This site poses a problem of mixed chemistry: its helices and loops set oily, aromatic side chains among acidic and basic ones, and a partner must cover the former without stranding the latter. The target is a 3CxxC-type domain-containing protein from Adineta ricciae, and the partner is a 93-residue minibinder.

Target sequence: MSLGAFKSALGMSLYDNPLPNGDRWIMQRLTNVVHEYYDGWFDVLYRMQARYRCKGGHDWTSSWTMILFRFYRNEKKHFGLIRLKRFGQRCAKCKDDREYYTGSCTNDEVWYITQCVLFHILQKCYEKRPIRDLDVLPYIIGIQNVPSNKPGGMAHQRECCEACAANYCQEMYKKLNKMQ

Starting binder: SKKKKRYEEFLRFLEEYFAETREKLLALGVSPAFLSFIFSRPSASYSAIEALLEEHHPSFSSLSPESKERIARLLFWAQFLQRFIRNIEKKLQ

This is the structural model for those sequences.
């Protein structure tokens, strides 16, 4: 899945449902995944299903594909920034391959996540006094991309997970536990 | 299917959130008639909504600037949620 798919989904969504004051929102690749050091920035973490293929020819589907959105609104200049990191996974079958592969998602899955991100942007950057806390949005954050029970599919293997290495999976476990 | 169930759960959440937003607007003194009026039209900014409130809601002009801003933000949010819900409903058709 490419950054371009998310950019397209965002553009279509904002054409259909514009944000206040005609604000532009620019989507970029996130290069620094360090936690919580950005004043005025917000993080939203999504878990989804994605399909993977390694250079060794193995395929797998994972329900634990992590995507981080980090966003900021510049109120004075009437624009917003969305920075996106797609966390990868290593192939569990290739012994010598340490590469994190990026999973692929359908256009519908991209569109759905884009709607969830837009909802959080409106709540955090525009409402300023949201009616509900983000912790009470379990159906948007914690349930999307319910796991495939495909035989031979990958259970969440921490040693293969880039998001675990970046300490983002603990946050997702906390959100899932709050839903219970 | 899982896709359909996911969208239906999202819609249920959004409809509940919209209902709560509508209740807060009513509690702040916005009439049901004005809500019906404003929900039938697009708004581009908070100031556009404030202008409609000043023109069509006589008691609005006596409110503090902070109250006016709060009501305008909630109205824009409610309009956005309505359009958002409709867009998601179209995906299910």
């Amino acid at each position: 899945m490419s950054l371009g798919a998310f950019k397209s989904a965002l553009g279509m969504s904002l054409y259909d449902n514009p944000l206040p004051n005609g604000d532009r929102w620019i989507m970029q690749r996130l290069t620094n995944v360090v936690h919580e050091y950005y004043d005025g920035w917000f993080d939203v973490l999504y878990r989804m299903q994605a399909r993977y293929r390694c250079k060794g020819g193995h395929d797998w589907t994972s329900s634990w594909t992590m995507i981080l959105f980090r966003f900021y609104r510049n109120e004075k200049k009437h624009f917003g920034l969305i920075r996106l990191k797609r966390f990868g996974q290593r192939c569990a079958k290739c012994k010598d391959d340490r590469e994190y592969y990026t999973g692929s998602c359908t256009n519908d899955e991209v569109w759905y996540i884009t709607q969830c991100v837009l909802f959080h942007i409106l709540q955090k950057c525009y409402e300023k006094r949201p009616i509900r806390d983000l912790d009470v949005l379990p159906y948007i954050i914690g349930i999307q991309n319910v796991p495939s029970n495909k035989p031979g599919g990958m259970a969440h293997q921490r040693e293969c997970c880039e998001a675990c290495a970046a300490n983002y999976c603990q946050e997702m476990y906390k959100k899932l536990n709050k839903m219970q | 299917s899982k896709k359909k169930k996911r969208y239906e759960e999202f819609l249920r959440f959004l409809e509940e959130y919209f209902a709560e937003t509508r209740e807060k607007l009513l509690a702040l003194g916005v009439s049901p008639a004005f809500l019906s009026f404003i929900f039938s039209r697009p708004s581009a900014s908070y100031s556009a909504i404030e202008a409609l409130l000043e023109e069509h809601h006589p008691s609005f002009s006596s409110l503090s600037p902070e109250s006016k801003e709060r009501i305008a933000r909630l109205l824009f949010w409610a309009q956005f949620l309505q359009r958002f819900i409709r867009n998601i409903e179209k995906k299910l058709q």

Nothing here is measured in a laboratory; every structure and outcome is a computed prediction. All mutations are in the binder, and each design is made from and compared with the best so far, called the parent.

## Design 1

Problem: Does arginine 6 to tryptophan make this a weaker binder in the prediction?

Solution: Yes, weaker. In the binder's first helix, Arg6 forms a salt bridge with target Asp108 and rests against Tyr112. Tryptophan touches target Glu109, Tyr112, Ile141 and Asn145, but the bridge disappears, as does binder Tyr7's hydrogen bond to Asp108. Added surface apparently cannot repay the lost polar bonds.

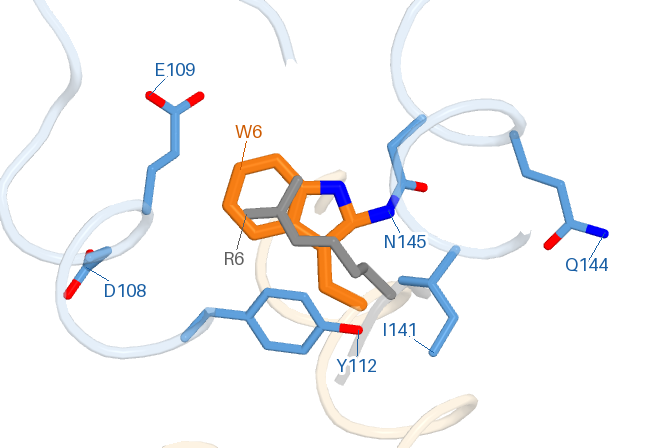
Arginine 6 to tryptophan near target Asp108, Glu109 and Tyr112, with the old side chain gray, the new one orange and target residues blue. In every panel, a dashed line is a polar contact in that particular model; the text counts only contacts that most of the models share.

## Design 2

Problem: Assume glutamate 20 to aspartate is introduced. Is binding predicted to drop?

Solution: No, it is predicted to stay about level. Farther along the first helix, Glu20 pairs with target Arg132, whereas the shorter aspartate pairs with Arg129. Either arginine seems an adequate partner for an acid. The parent stays.

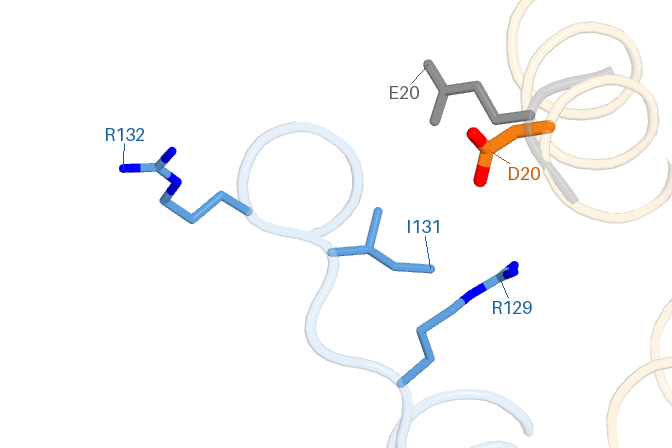
Glutamate 20 to aspartate, with target Arg129, Ile131 and Arg132.

## Design 3

Problem: Does glutamate 20 to lysine help or hurt predicted binding?

Solution: It hurts. The bridge to target Arg132 vanishes, lysine finds no lasting partner, and the binder adopts a different pose. Since aspartate is tolerated, the likely cause is the reversal of charge beside the target's arginines.

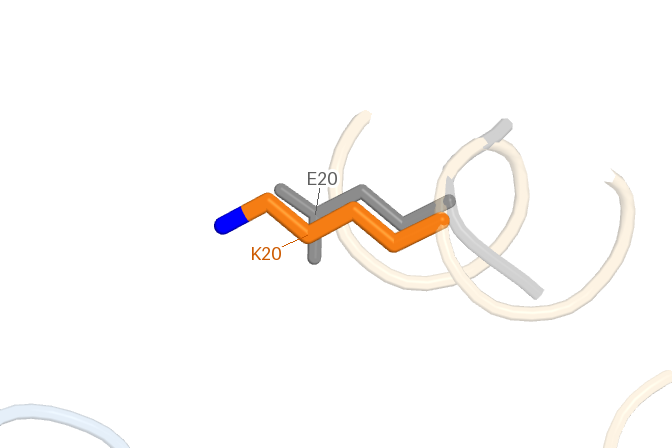
Glutamate 20 to lysine, with the old binder laid onto the new pose and no target residue near enough to draw.

## Design 4

Problem: Is predicted binding diminished in the variant combining lysine 2 to tyrosine, leucine 74 to arginine and phenylalanine 80 to tyrosine?

Solution: No, it is enhanced, and this design becomes the parent. In the binder's fifth helix, position 74 trades nonpolar contact with target Ile131 for a salt bridge to Glu127, though it lies near the like-charged Arg129. Tyr80 keeps phenylalanine's contacts with target Asn17, Leu19 and Leu122, reaches Pro18, and adds a hydrogen bond to the Asn17 backbone. Position 2 only grazes the target before and after. The new polar bonds may explain the gain, but no single mutation can be credited.

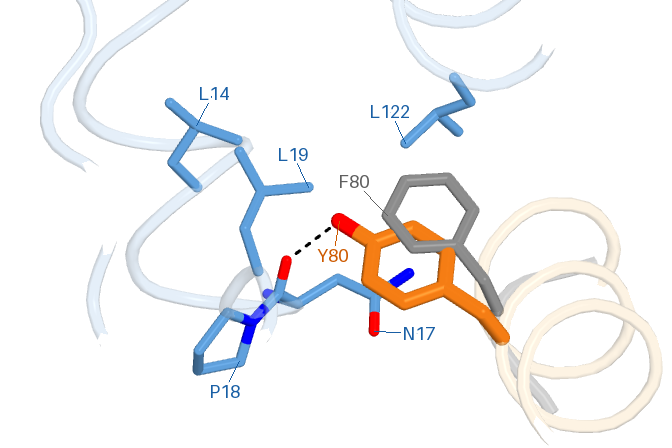
Phenylalanine 80 to tyrosine, with target Asn17, Pro18, Leu19 and Leu122.

## Design 5

Problem: True or false: glutamate 69 to lysine costs the binder some predicted binding.

Solution: False; it gains, and Lys69 is carried forward. Neither side chain at this fifth-helix position keeps contact with the target. Far away, binder Arg6 gains a hydrogen bond to the backbone of target Arg47 and loses a bridge to Glu109. The contacts offer no clear explanation.

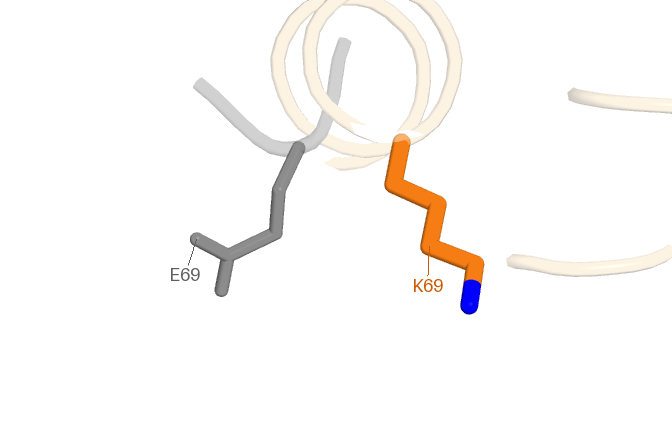
Glutamate 69 to lysine, with no target residue near enough to draw.

## Design 6

Problem: Would you expect arginine 6 to lysine to loosen the binder's hold?

Solution: Yes, the modelled hold loosens. In this parent, Arg6 hydrogen-bonds to the target's Tyr46 and Arg47 backbone and lies against Tyr112 and Tyr139. Lysine touches only Ile141. With tryptophan also faring worse, the inference is that this spot favors arginine's flat, hydrogen-bonding guanidinium group over charge or bulk alone.

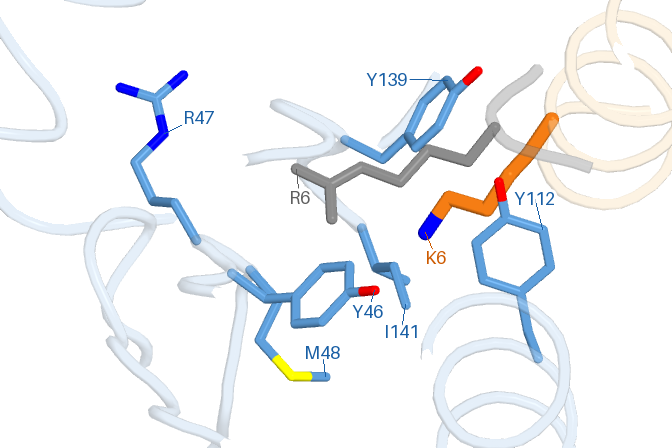
Arginine 6 to lysine, with target Tyr46, Arg47, Tyr112, Tyr139 and Ile141.

## Design 7

Problem: Does leucine 14 to isoleucine weaken predicted binding?

Solution: Yes, greatly. Leu14, in the first helix, presses against target Phe119; with isoleucine, the binder cannot be placed reliably. Branching next to the backbone may spoil the fit or the helix, but no dependable structure exists to check this.

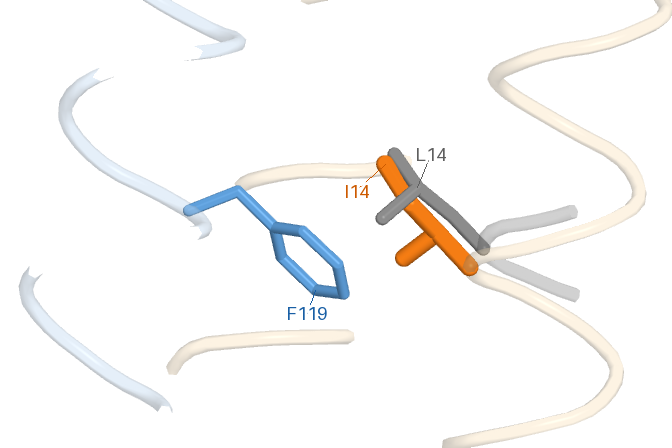
Leucine 14 to isoleucine, with target Phe119.

## Design 8

Problem: Assume arginine 6 to lysine, phenylalanine 13 to alanine and glutamate 20 to serine are introduced together. Is binding predicted to drop?

Solution: Yes, it is predicted to drop sharply, leaving the binder's position uncertain. The mutations remove Arg6's guanidinium, the ring that meets target Phe119 and Leu134, and the acid paired with target Arg132. Lys6 alone does less harm, so one or both of the others probably contribute.

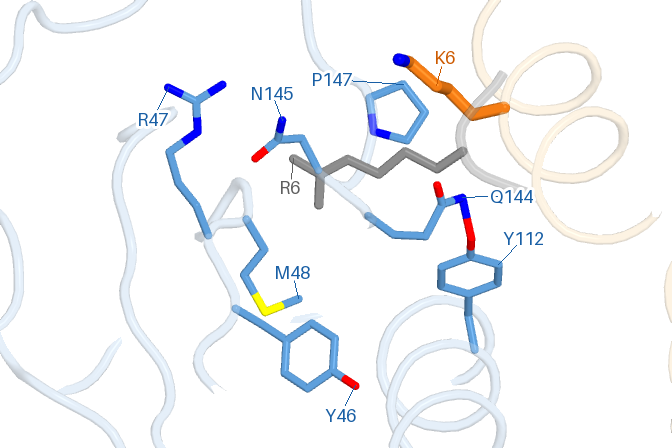
Arginine 6 to lysine, with target Tyr46, Arg47, Met48 and Tyr112.

## Design 9

Problem: Do tyrosine 7 to tryptophan, glutamate 9 to valine and tyrosine 17 to arginine together help or hurt predicted binding?

Solution: They hurt badly, and no trustworthy complex emerges. In the parent's first helix, Tyr7 hydrogen-bonds to the backbone of target Asp108, and Glu9 merely brushes the target. Tyr17 covers target Phe119 and hydrogen-bonds to Glu127 and Arg129. Arginine there could be repelled by Arg129, but the mutations' effects cannot be separated.

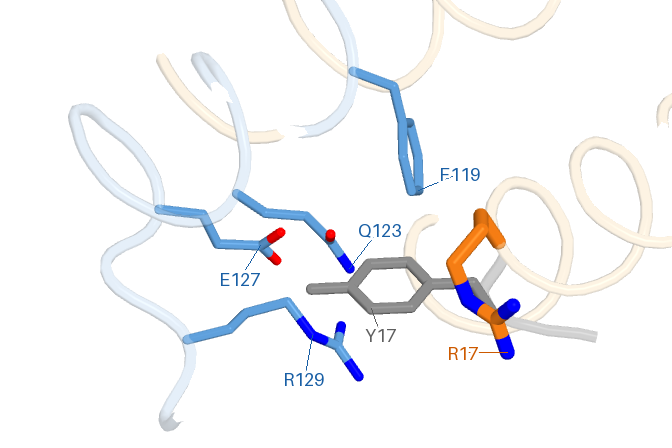
Tyrosine 17 to arginine, with target Phe119, Gln123, Glu127 and Arg129.

## Design 10

Problem: Is predicted binding diminished in the phenylalanine 13 to histidine variant?

Solution: Yes, severely. Phe13 lies against target Phe119 and Leu134, while histidine keeps only Leu134. Binder Arg6 also loses its bond to the target's Arg47 backbone. A smaller, more polar ring seems a poor cover for this oily patch.

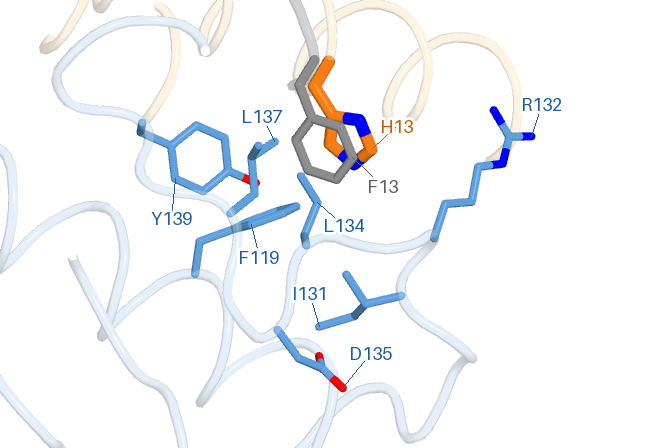
Phenylalanine 13 to histidine, with target Phe119, Leu134 and Leu137.

## Design 11

Problem: True or false: combining tyrosine 7 to histidine, glutamate 9 to proline and phenylalanine 76 to histidine costs predicted binding.

Solution: True, a great deal is lost. The pose shifts, although His7 still touches target Tyr112 and hydrogen-bonds to Asp108. Position 9 loses its faint contacts, and position 76, in the fifth helix, leaves target Pro20. Proline may disrupt the first helix and histidine may be too polar at 76, but neither is tested alone.

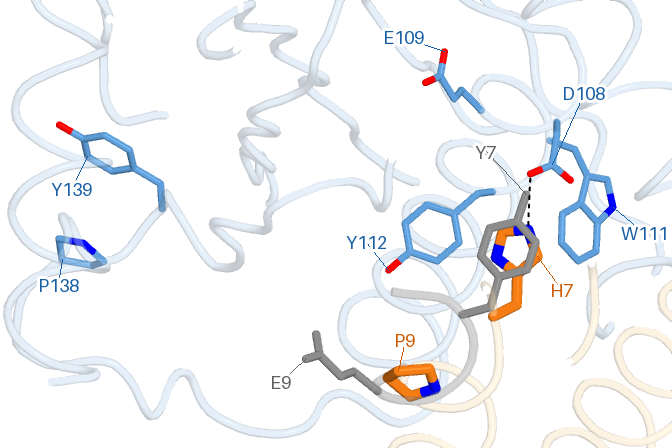
Tyrosine 7 to histidine and glutamate 9 to proline, with target Asp108, Tyr112, Pro138 and Tyr139.

## Design 12

Problem: Would you expect lysine 91 to arginine to loosen the binder's hold?

Solution: No, the modelled hold is essentially unchanged. At the end of the fifth helix, both side chains bridge to target Asp108 and lie along Trp111. Either long, positive side chain seems to serve, and the parent keeps Lys91.

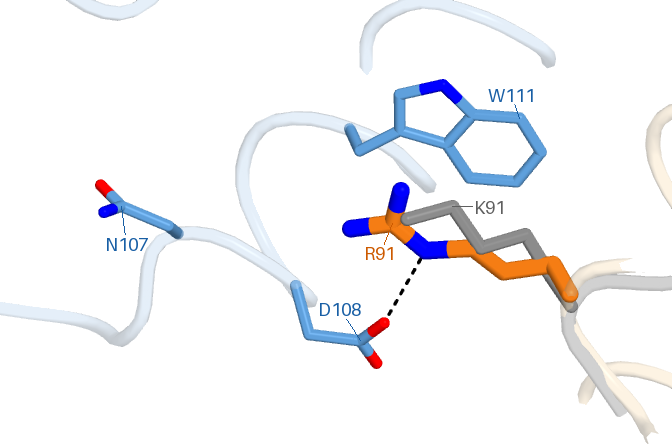
Lysine 91 to arginine, with target Asn107, Asp108 and Trp111.

## Design 13

Problem: Does tryptophan 77 to methionine make this a weaker binder in the prediction?

Solution: No, a stronger one, which becomes the parent. Midway along the fifth helix, Trp77 touches target Leu19, Pro20, Leu122, Tyr126 and Glu127. Methionine keeps Leu122 and Glu127 and reaches Phe119. The pose shifts, and binder Lys3 and Arg6 form bridges to target Asp108, while Arg6 leaves Arg47. A slimmer, flexible side chain may let the helices settle more comfortably.

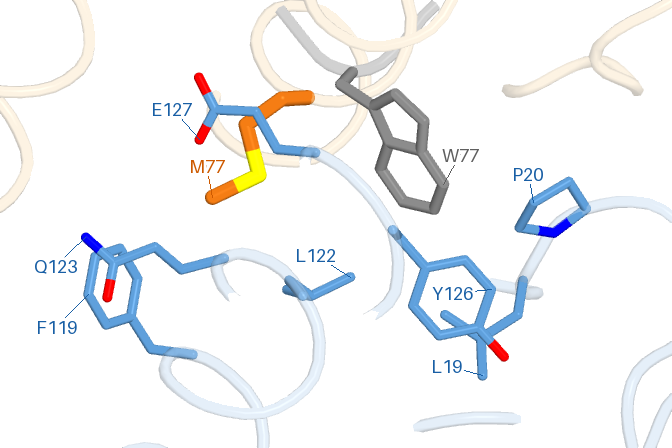
Tryptophan 77 to methionine, with target Leu19, Pro20, Phe119, Leu122, Tyr126 and Glu127.

## Design 14

Problem: Assume tyrosine 2 to serine is introduced. Is binding predicted to drop?

Solution: No, it is predicted to hold roughly steady. Neither residue at the binder's tip has a persistent target contact, so the ring appears dispensable in this pose. The parent stays.

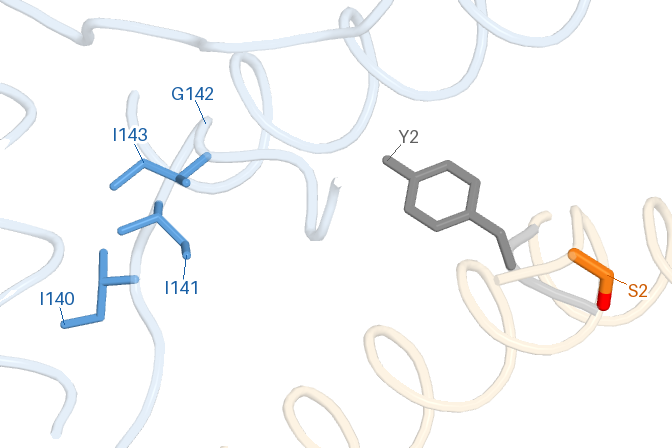
Tyrosine 2 to serine, with target Ile140, Ile141, Gly142 and Ile143.

## Design 15

Problem: Does lysine 24 to glutamine help or hurt predicted binding?

Solution: Neither. Lys24, in the first helix, sits near the like-charged target Arg129, which neutral glutamine only skims. Any repulsion relieved is presumably small, and the parent stays.

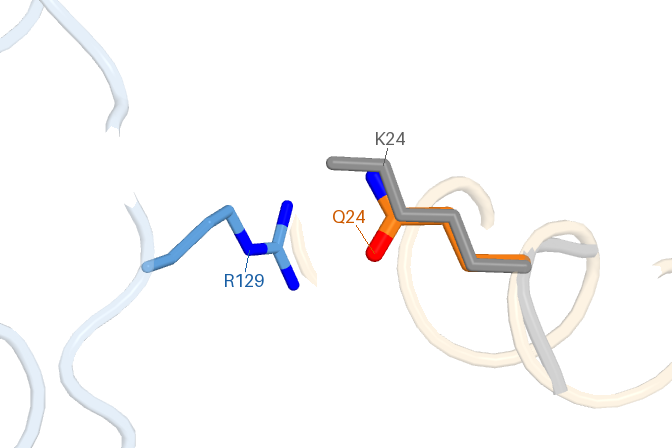
Lysine 24 to glutamine, with target Arg129.

## What this target wants

Design 13 is the overall best, with a confidently modelled interface and predicted binding far above the start. It carries Tyr2, Lys69, Arg74, Met77 and Tyr80.

Final binder: SYKKKRYEEFLRFLEEYFAETREKLLALGVSPAFLSFIFSRPSASYSAIEALLEEHHPSFSSLSPESKKRIARRLFMAQYLQRFIRNIEKKLQ

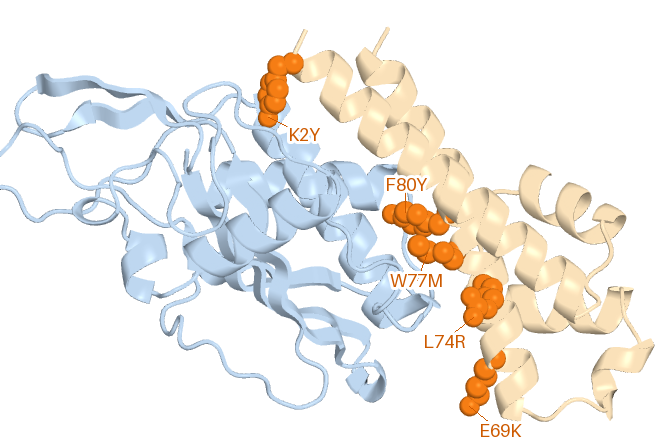
The final complex, with the target pale blue, the binder pale orange and side chains that differ from the start as orange spheres.

The predictions favor a nonpolar center around target Phe119, supplied by binder Phe13, Leu14 and Met77. Tyr17, Leu81 and Phe84 also cover it, and Phe10 meets target Tyr112, though none of these is varied alone.

Around that center, they favor matched polar groups: binder Arg6 toward target Asp108, either acid at 20 toward the target's arginines, and lysine or arginine at 91 along target Trp111. Binder Arg74, facing target Glu127, and Tyr80, facing the Asn17 loop, are supported only as part of a group. Lys69 is favored for unclear reasons, while positions 2 and 24 tolerate the polar replacements tried.

The predictions argue against tryptophan or lysine at binder position 6, histidine at 13, isoleucine at 14 and lysine at 20. At 77, they prefer flexible methionine to the bulk of tryptophan.